# A nanobody against a YbaK-domain protein

The surface this nanobody covers combines exposed tryptophans, the charged end of a helix, and a stretch of β-strand flanked by arginines and phenylalanines. It belongs to a YbaK/aminoacyl-tRNA synthetase-associated domain-containing protein from an uncultured bacterium.

Target sequence: MSDNHLRIKSILEELSIRFEEIEHEINHTCEESKKFRDDQWLVWLWSKNIVFHCKWKFYLVVTHWDKQIKARNFKKVFWSKDIRFASQEEITPIIGSMIWSIPPFGFLDNEIMIFVDAEIFKHGFFIFNPSIPTRSIRIPSRELKRIYWSLENEVRYFMHEDEKFEILSDSDVAEQIPYN

Starting nanobody: QVQLQESGGGLVQAGGSLRLSCAASGHTSDIYAMGWFRQAPGKEREFVGAIELETGYPSYADSVKDRFTISRDNAKNTVYLEMNNLKPEDTAVYYCAADSADAFRVSRGGAGVYWGQGTQVTVSS

Computed backbone of the complex, before any changes:
């Protein structure tokens, strides 16, 4: 059991967030993965968590499986063309997980900035790996906002629809991602 | 402590339509989602579709996505499955299922939800 896994469950318990944890096999293909998850009642948004490197810093992007995130969407935010995916060797000391099981929170590093796809909150549930690729945790999506408010990391929310990409202002977040 | 009652099953010709209903009773305040699974003879039970009760957001199996519609009536604690353009391969027992927040589990053996008794749908060619 990874240290991230323990921290994730501790955070959920401290915030009194109800959650489910399910053990499963490692997925083989995208289509087989959806049917397998659906047949196990693991429906709706599966997380996709990506770490980028830019100008000596690392950034976590939290989105969902069906979304394609392009580094160029963050070009203005990072003020750089030198955006790339972080390597496994870079992710290990910062996050403490394999690339394919990066969790959306629960790692110790509080300097990594987190960008969260606002589309996640249009759904009732959010499902993610807790740094263990054979485990999935399901929480109500709205609780993710409470979780991020409890972290020391800087968190920003973005919208990416119909080729439009923008970082949401605080007022937009309050209107589009209500607490309850 | 949730009971699910399906209705609306029956025999229909290929290309036809049928509407299933599932009414929930008992401790329904903790139900997050309701949906449908089906099982044909000699096959494993498979997901058909579900709806989040709070948001009304639906999800469908790829095999039925453009033909089936799930809706809800929260005042009646009821969800509906409208099945259009039915095919012989849709023949199965359809089970209503409800997912409850009541179950915190260390591990889950595949059944952490409430199930109805099932209703037969038979599509003839």
């Amino acid at each position: 059991m990874s240290d991230n896994h323990l921290r994730i469950k501790s955070i959920l318990e401290e915030l009194s967030i109800r959650f489910e944890e399910i053990e499963h096999e490692i997925n083989h293909t995208c289509e087989e993965s959806k049917k397998f998850r659906d047949d196990q009642w693991l429906v709706w948004l599966w997380s996709k968590n990506i770490v980028f490197h830019c100008k000596w810093k690392f950034y976590l992007v939290v989105t969902h499986w069906d979304k394609q995130i392009k580094a160029r969407n963050f070009k203005k935010v990072f003020w750089s063309k030198d955006i790339r995916f972080a390597s496994q060797e870079e992710i290990t000391p910062i996050i403490g997980s394999m690339i394919w099981s990066i969790p959306p929170f629960g790692f110790l590093d509080n300097e990594i900035m987190i960008f969260v796809d606002a589309e996640i909150f249009k759904h009732g549930f959010f499902i993610f790996n807790p740094s263990i690729p054979t485990r999935s945790i399901r929480i109500p999506s709205r609780e993710l906002k409470r979780i991020y408010w409890s972290l020391e990391n800087e968190v920003r929310y973005f919208m990416h629809e119909d080729e439009k990409f923008e970082i949401l202002s605080d007022s937009d977040v309050a209107e589009q991602i209500p607490y309850n | 402590q949730v009971q699910l009652q399906e209705s609306g099953g029956g025999l229909v010709q290929a290309g036809g339509s049928l509407r299933l209903s599932c009414a929930a009773s008992g401790h329904t305040s903790d139900i997050y989602a309701m949906g449908w699974f089906r099982q044909a003879p000699g096959k494993e039970r498979e997901f058909v579709g579900a709806i989040e009760l709070e948001t009304g957001y639906p999800s469908y199996a790829d095999s039925v996505k453009d033909r089936f519609t799930i809706s809800r009536d929260n005042a009646k604690n009821t969800v509906y499955l409208e099945m259009n353009n039915l095919k012989p391969e849709d023949t199965a027992v359809y089970y209503c299922a409800a997912d409850s927040a009541d179950a915190f589990r260390v591990s889950r053996g595949g059944a952490g939800v409430y199930w109805g008794q099932g209703t037969q749908v038979t599509v003839s060619s």

All structures and outcomes here are computed by comparing predicted interfaces, and none is measured. Numbering runs sequentially along each chain, not by an antibody scheme. Every edit is to the binder, and each step is compared with the current lead, initially the starting nanobody.

## The tryptophans and their surroundings

Step 1 is Glu52Ser/Tyr57Trp/Ala101Thr/Gly110Pro, and its predicted effect on binding is strongly unfavorable. In the current lead, CDR2 residues Glu52 and Tyr57 lie against target Trp44 and His123, and Glu52 hydrogen-bonds to the backbone of target Gly124. Serine may be too short to keep that bond, while proline restricts CDR3 near target Gln40. The variant has no reliable pose, so these explanations remain inferences.

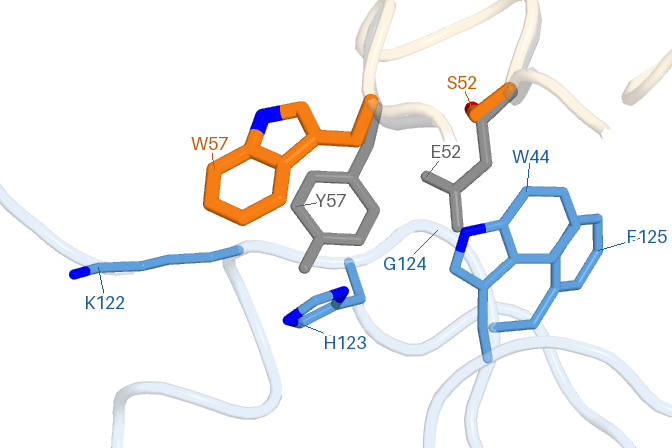
Tyr57Trp and Glu52Ser overlaid on the earlier pose near target Trp44, His123 and Gly124, with old side chains gray, new ones orange and target residues blue. Throughout, dashed lines are the polar contacts of just the one model drawn; only those that persist from model to model count as bonds in the text.

Step 2, Ala50His/Pro58Tyr/Val113Phe, is predicted to impair binding severely. Binder Ala50 nestles against target Trp41 and Trp44, where a histidine ring may not fit. Pro58 only grazes Trp44, and Val113 has no stable partner. The variant cannot be placed with confidence, and the edits cannot be judged separately.

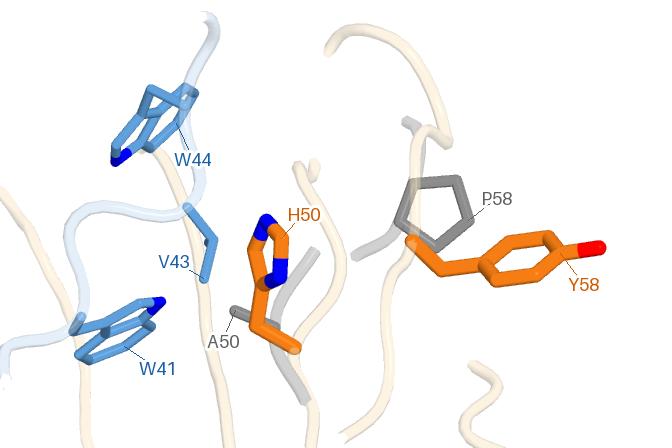
Ala50His and Pro58Tyr beside target Trp41, Val43 and Trp44.

When step 3 introduces Gly35Leu/Asp99Arg/Gly110Arg, predicted binding declines sharply. Binder Asp99 hydrogen-bonds to target Trp41 and forms a salt bridge with Arg138, so arginine would bring like charges together. Both glycines lightly touch the target, at Trp41 and Gln40 respectively, and their replacements could crowd it. No dependable pose emerges.

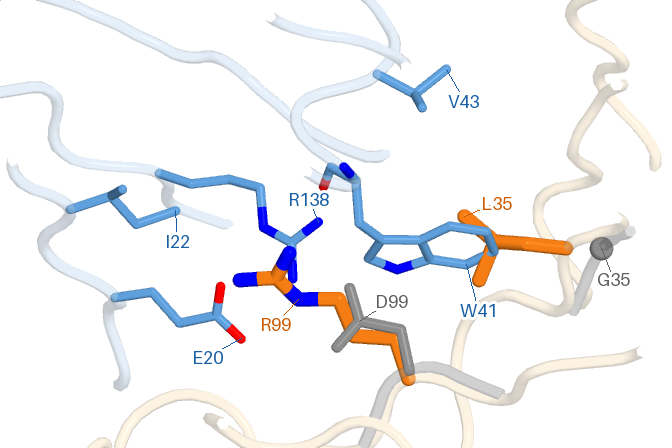
Asp99Arg and Gly35Leu overlaid on the earlier pose near target Glu20, Trp41 and Arg138.

Step 4, Tyr32Ala/Ile51Met/Val106Asn, appears to impair modelled binding, though less drastically. Tyr32 in CDR1 rests against target Phe125, whereas Ile51 and Val106 only brush Trp44 and Glu21. Losing the aromatic ring is a plausible cause, but the variant's placement is too uncertain to confirm it.

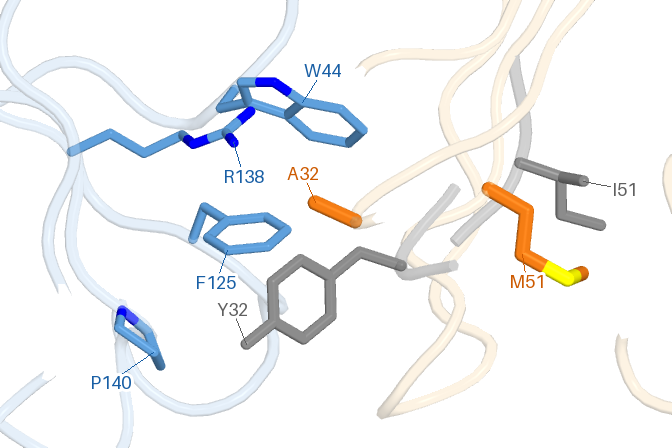
Tyr32Ala and Ile51Met with target Trp44, Phe125 and Pro140.

With Ala33Val/Gly56Asp/Asp99Ala/Phe104Tyr in step 5, modelled binding appears greatly diminished. Binder Ala33 sits against target Trp44, where a branched valine may be too bulky. Asp99Ala removes the charge that pairs with target Arg138, and Phe104Tyr alters a ring lying on Arg18 and Phe19. Gly56 has no regular contact. With no trustworthy pose, the cause stays open, and the starting nanobody remains the current lead.

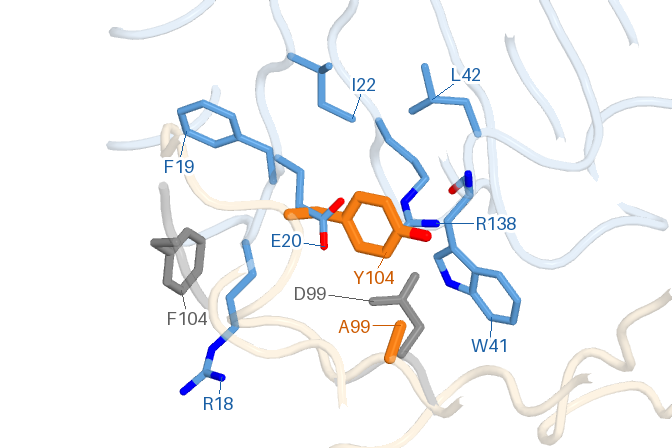
Phe104Tyr and Asp99Ala overlaid on the earlier pose near target Arg18, Phe19, Trp41 and Arg138.

## CDR3 and the neighboring CDR2

Step 6 is Asp99Leu/Ala101Arg/Arg105Leu/Arg108Leu, and its predicted effect on binding is roughly neutral. Leu99 stays against target Trp41 but gives up aspartate's polar bonds. Arg101 loses a backbone hydrogen bond to target Arg18 and merely skims Phe125. Leu108 loses the salt bridge to target Glu20, but also the repulsion from Arg138.

Meanwhile, position 105 joins the interface, its leucine lying against target Glu20, Trp41 and Arg138, and binder Asp62 gains a salt bridge to target Lys34. Gains and losses seem to balance, which suggests that the original CDR3 salt bridges are replaceable. The edits are not kept.

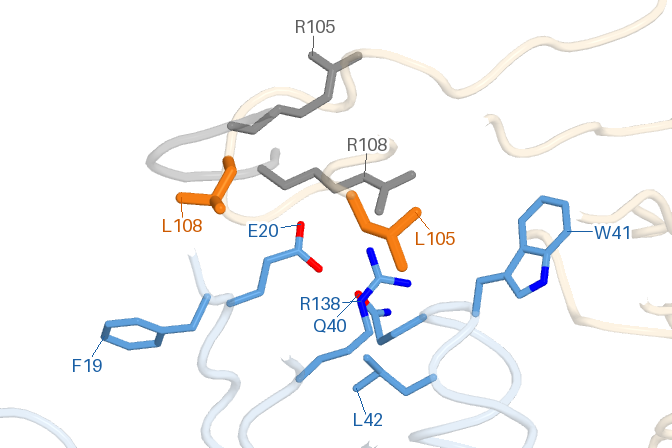
Arg105Leu and Arg108Leu near target Glu20, Trp41 and Arg138, with the old binder overlaid on the new pose.

Step 7, Ile51Thr/Ser59Asp/Arg105Asn, is expected to weaken binding a great deal and yields no convincing pose. Binder Ser59 lies against target Trp44, while Ile51 is marginal and Arg105 has no lasting contact. Aspartate is costly to strip of water, and it may sit poorly beside an aromatic ring on a patch that also carries target Asp38.

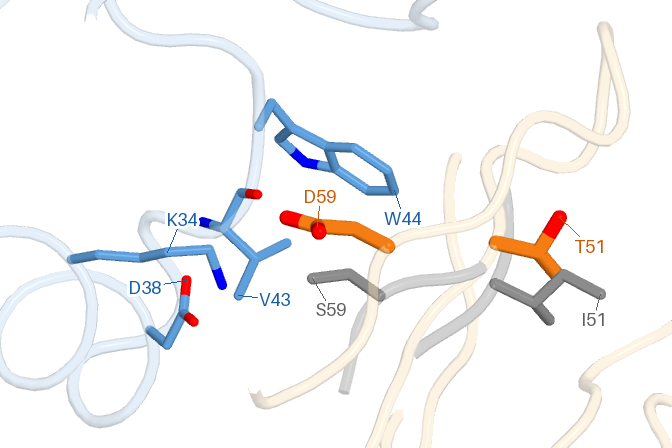
Ser59Asp and Ile51Thr with target Lys34, Asp38 and Trp44.

When step 8 introduces Asp99Ala/Ala101Phe/Phe104Tyr/Val113Ile, predicted binding improves, and this variant becomes the current lead. Where Ala101 offered a backbone hydrogen bond, Phe101 spreads across target Arg18, Phe19, Glu20, Phe125 and Pro140. An aromatic ring suits this mix of rings and the hydrocarbon portions of long charged side chains. Ala99 keeps contact with target Trp41, Ile113 newly reaches it, and Tyr104 gives up the old contacts with Arg18 and Phe19.

The pose also shifts. Binder Tyr32 now hydrogen-bonds to target Glu20 and Trp41, Asp30 pairs with target Arg18, and Arg108 leaves Glu20 and Arg138. Asp99Ala and Phe104Tyr also appeared in step 5, so their effect evidently depends on the accompanying edits. Phe101 makes the most visible gain, but no variant isolates it.

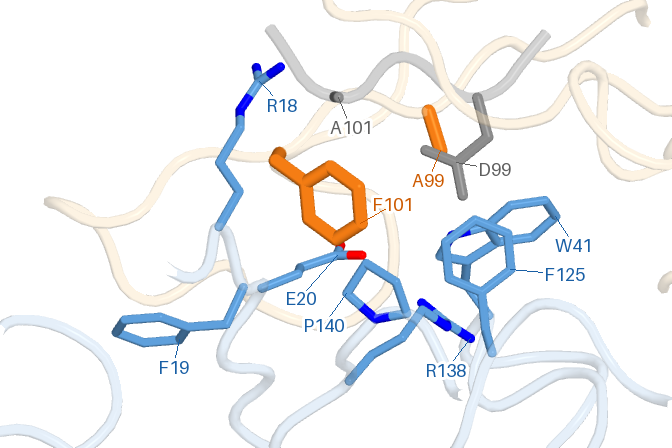
Ala101Phe and Asp99Ala among target Arg18, Phe19, Trp41, Phe125 and Pro140.

## Contacts around the rim

Step 9, Asp30Tyr/Glu52Trp/Ser107Lys/Ile113Met, appears to impair modelled binding severely, leaving the pose unresolved. In the current lead, Asp30 pairs with target Arg18, Ser107 makes backbone hydrogen bonds with target Glu21 and Glu23, and Ile113 meets Trp41. Tryptophan at 52 cannot mimic the carboxylate that bonds to target Gly124. Serine lacked that group too in step 1, so the bond may matter.

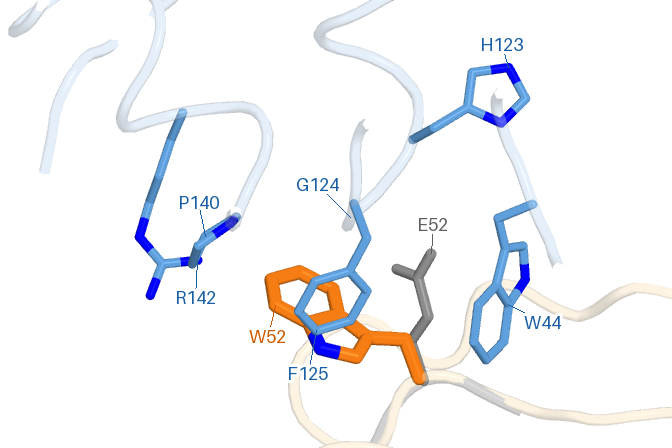
Glu52Trp overlaid on the earlier pose near target Trp44, Gly124 and Phe125.

With Ala50Asn/Asp102Leu/Ala103Leu in step 10, predicted binding appears much reduced, and no credible pose is found. Binder Ala103 rests on target Phe19, which Asp102 only brushes, and leucines could disturb that fit. Asparagine, like histidine in step 2, puts a larger polar group against target Trp41 and Trp44. Both results are consistent with a need for a small nonpolar residue at 50.

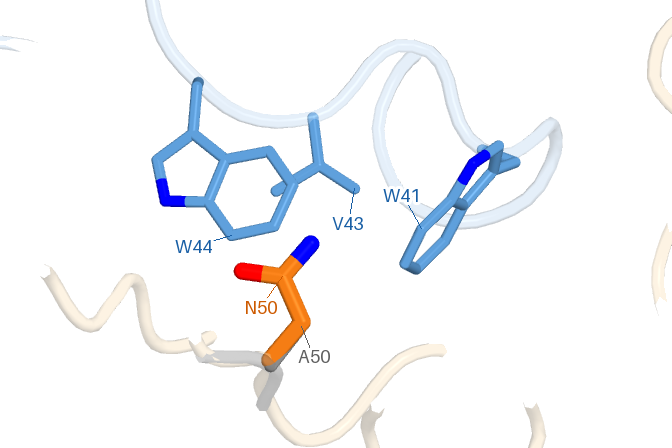
Ala50Asn overlaid on the earlier pose beside target Trp41, Val43 and Trp44.

Step 11 is Asp30Pro/Ile51Pro/Ala103Gly/Ser107Thr, and its computed effect on binding is strongly unfavorable. The variant has no well-defined placement. Proline at 51, near target Trp44, may distort the strand entering CDR2, and proline at 30 cannot pair with Arg18. Glycine removes the methyl group that meets target Phe19, while threonine adds a branch where the binder's backbone pairs with Glu21 and Glu23.

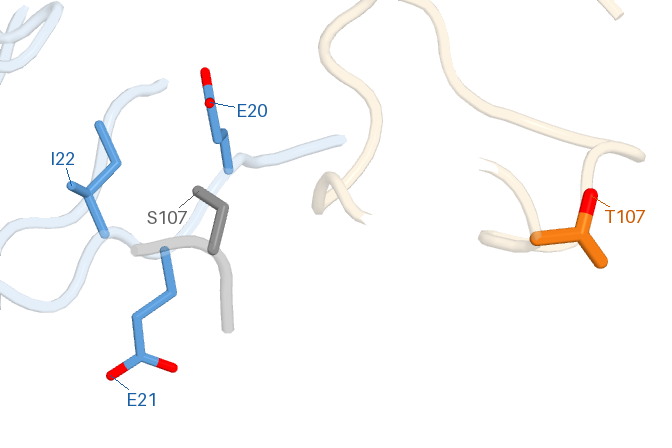
Ser107Thr overlaid on the earlier pose along target Glu20, Glu21 and Ile22.

Step 12, Asp30Ala/Ile51Thr/Gly110Ala, is predicted to improve binding and is carried forward as the current lead. Ala30 abandons the salt bridge to target Arg18, so that pair looks dispensable. Thr51 grazes target Trp44 just as isoleucine did, and its presence here suggests that it does not by itself explain step 7.

Ala110 makes light contact with target Asp39, Gln40 and Trp41, and its neighbor Gly109 gains a backbone hydrogen bond with target Glu23. Alanine may steady the loop without the constraint of proline or the bulk of arginine, although the credit belongs to the edits as a set.

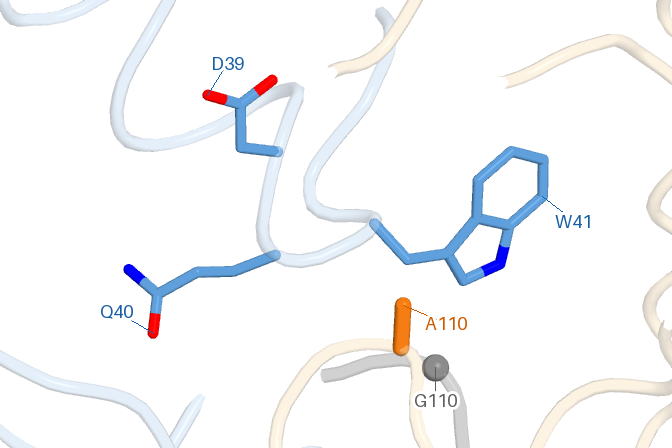
Gly110Ala beside target Asp39, Gln40 and Trp41.

## The face around Phe19 and Arg138

When step 13 introduces Tyr32Gln/Phe101Met/Tyr104Phe/Ala110His, predicted binding falls steeply and the pose becomes uncertain. In the current lead, Tyr32 hydrogen-bonds to target Glu20, Trp41 and Arg138, Phe101 covers the patch from Arg18 to Pro140, and Tyr104 lies against Glu13 and Phe19. Glutamine and methionine replace flat rings with flexible chains that may fill this space less well. Histidine could also crowd position 110.

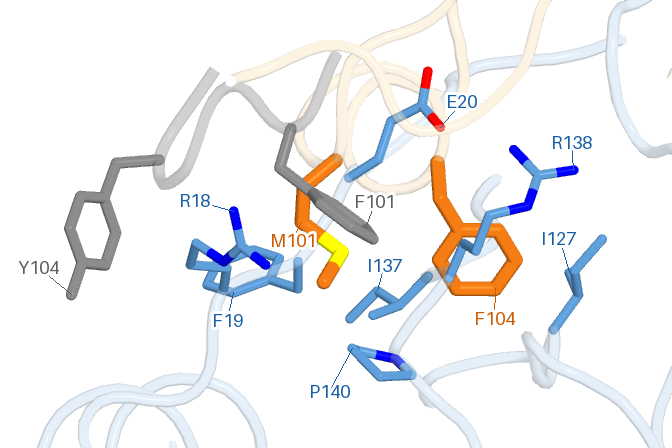
Phe101Met and Tyr104Phe overlaid on the earlier pose near target Arg18, Phe19, Arg138 and Pro140.

Step 14, Phe101Arg/Ser107Thr/Arg108Leu, appears to impair computed binding greatly, again without a reliable pose. Arginine at 101 replaces the ring with a positive charge near target Arg18 and Arg138. It was tolerated in step 6, but there it replaced alanine and had no ring contacts to lose. Thr107 may again disturb the backbone pairing, while Arg108 has only a faint contact with target Glu23 to give up.

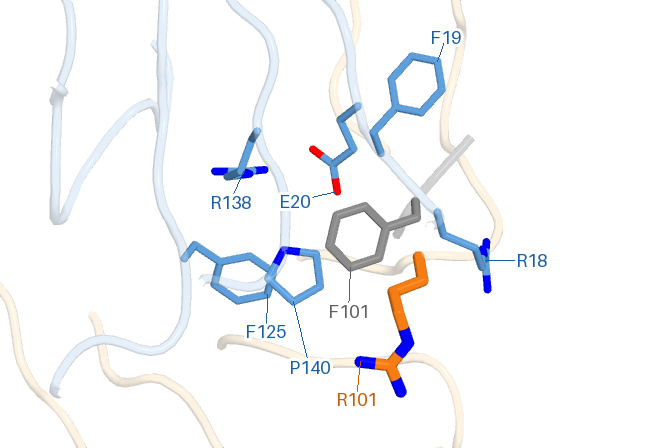
Phe101Arg among target Arg18, Phe19, Phe125 and Arg138.

With Glu54Asp/Ala99Ser/Arg105Lys/Arg108Leu in step 15, predicted binding appears greatly diminished. The shorter Asp54 loses the salt bridge to target Arg142. Ser99 gains a hydrogen bond to target Trp41, but binder Tyr32 loses its own, which hints at competition. Binder Ala33 also loses contact with Trp41, and Phe101 with Glu20. Lys105 skims target Glu21 as arginine did, and Leu108 settles against Glu23, evidently without making up for the losses.

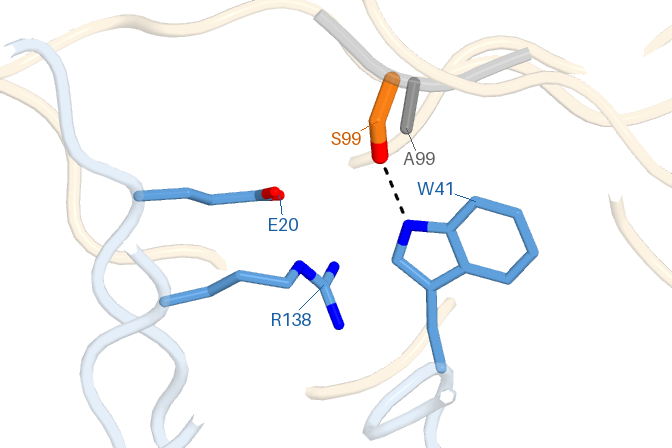
Ala99Ser with target Glu20, Trp41 and Arg138.

## The interface as a whole

The best design is the one from step 12, carrying Asp30Ala/Ile51Thr/Asp99Ala/Ala101Phe/Phe104Tyr/Gly110Ala/Val113Ile. It is predicted to bind far better than the starting nanobody, with moderate confidence in its interface.

Final nanobody: QVQLQESGGGLVQAGGSLRLSCAASGHTSAIYAMGWFRQAPGKEREFVGATELETGYPSYADSVKDRFTISRDNAKNTVYLEMNNLKPEDTAVYYCAAASFDAYRVSRGAAGIYWGQGTQVTVSS

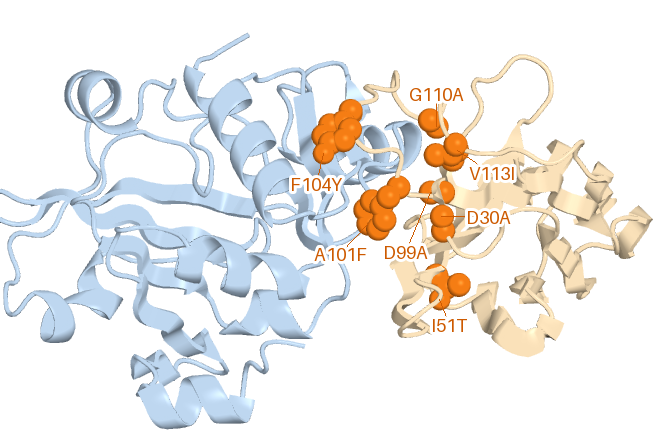
The final complex, with the target pale blue, the binder pale orange and side chains that differ from the start as orange spheres.

Although edits were always tested in groups, the predictions favor a consistent pattern. Target Trp41 and Trp44 are best met by small binder residues at 33, 50, 59 and 99, surrounded by the larger Phe37, Tyr57 and Ile113. The face around target Phe19, Glu20, Phe125 and Arg138 suits aromatic rings, with phenylalanine at 101 and a hydrogen-bonding tyrosine at 32. Glutamates at 52 and 54 reach target Gly124 and Arg142, and framework Glu46 pairs with target Lys35. Binder Ser107 and Gly109 pair with the backbone of the target strand at Glu21 and Glu23, with alanine favored at 110.

The salt bridges from binder positions 30, 99 and 108 appear expendable. The predictions argue against crowding the target's tryptophans, removing the rings at 32 and 101, shortening the glutamates at 52 and 54, or placing larger side chains at 107 and 110.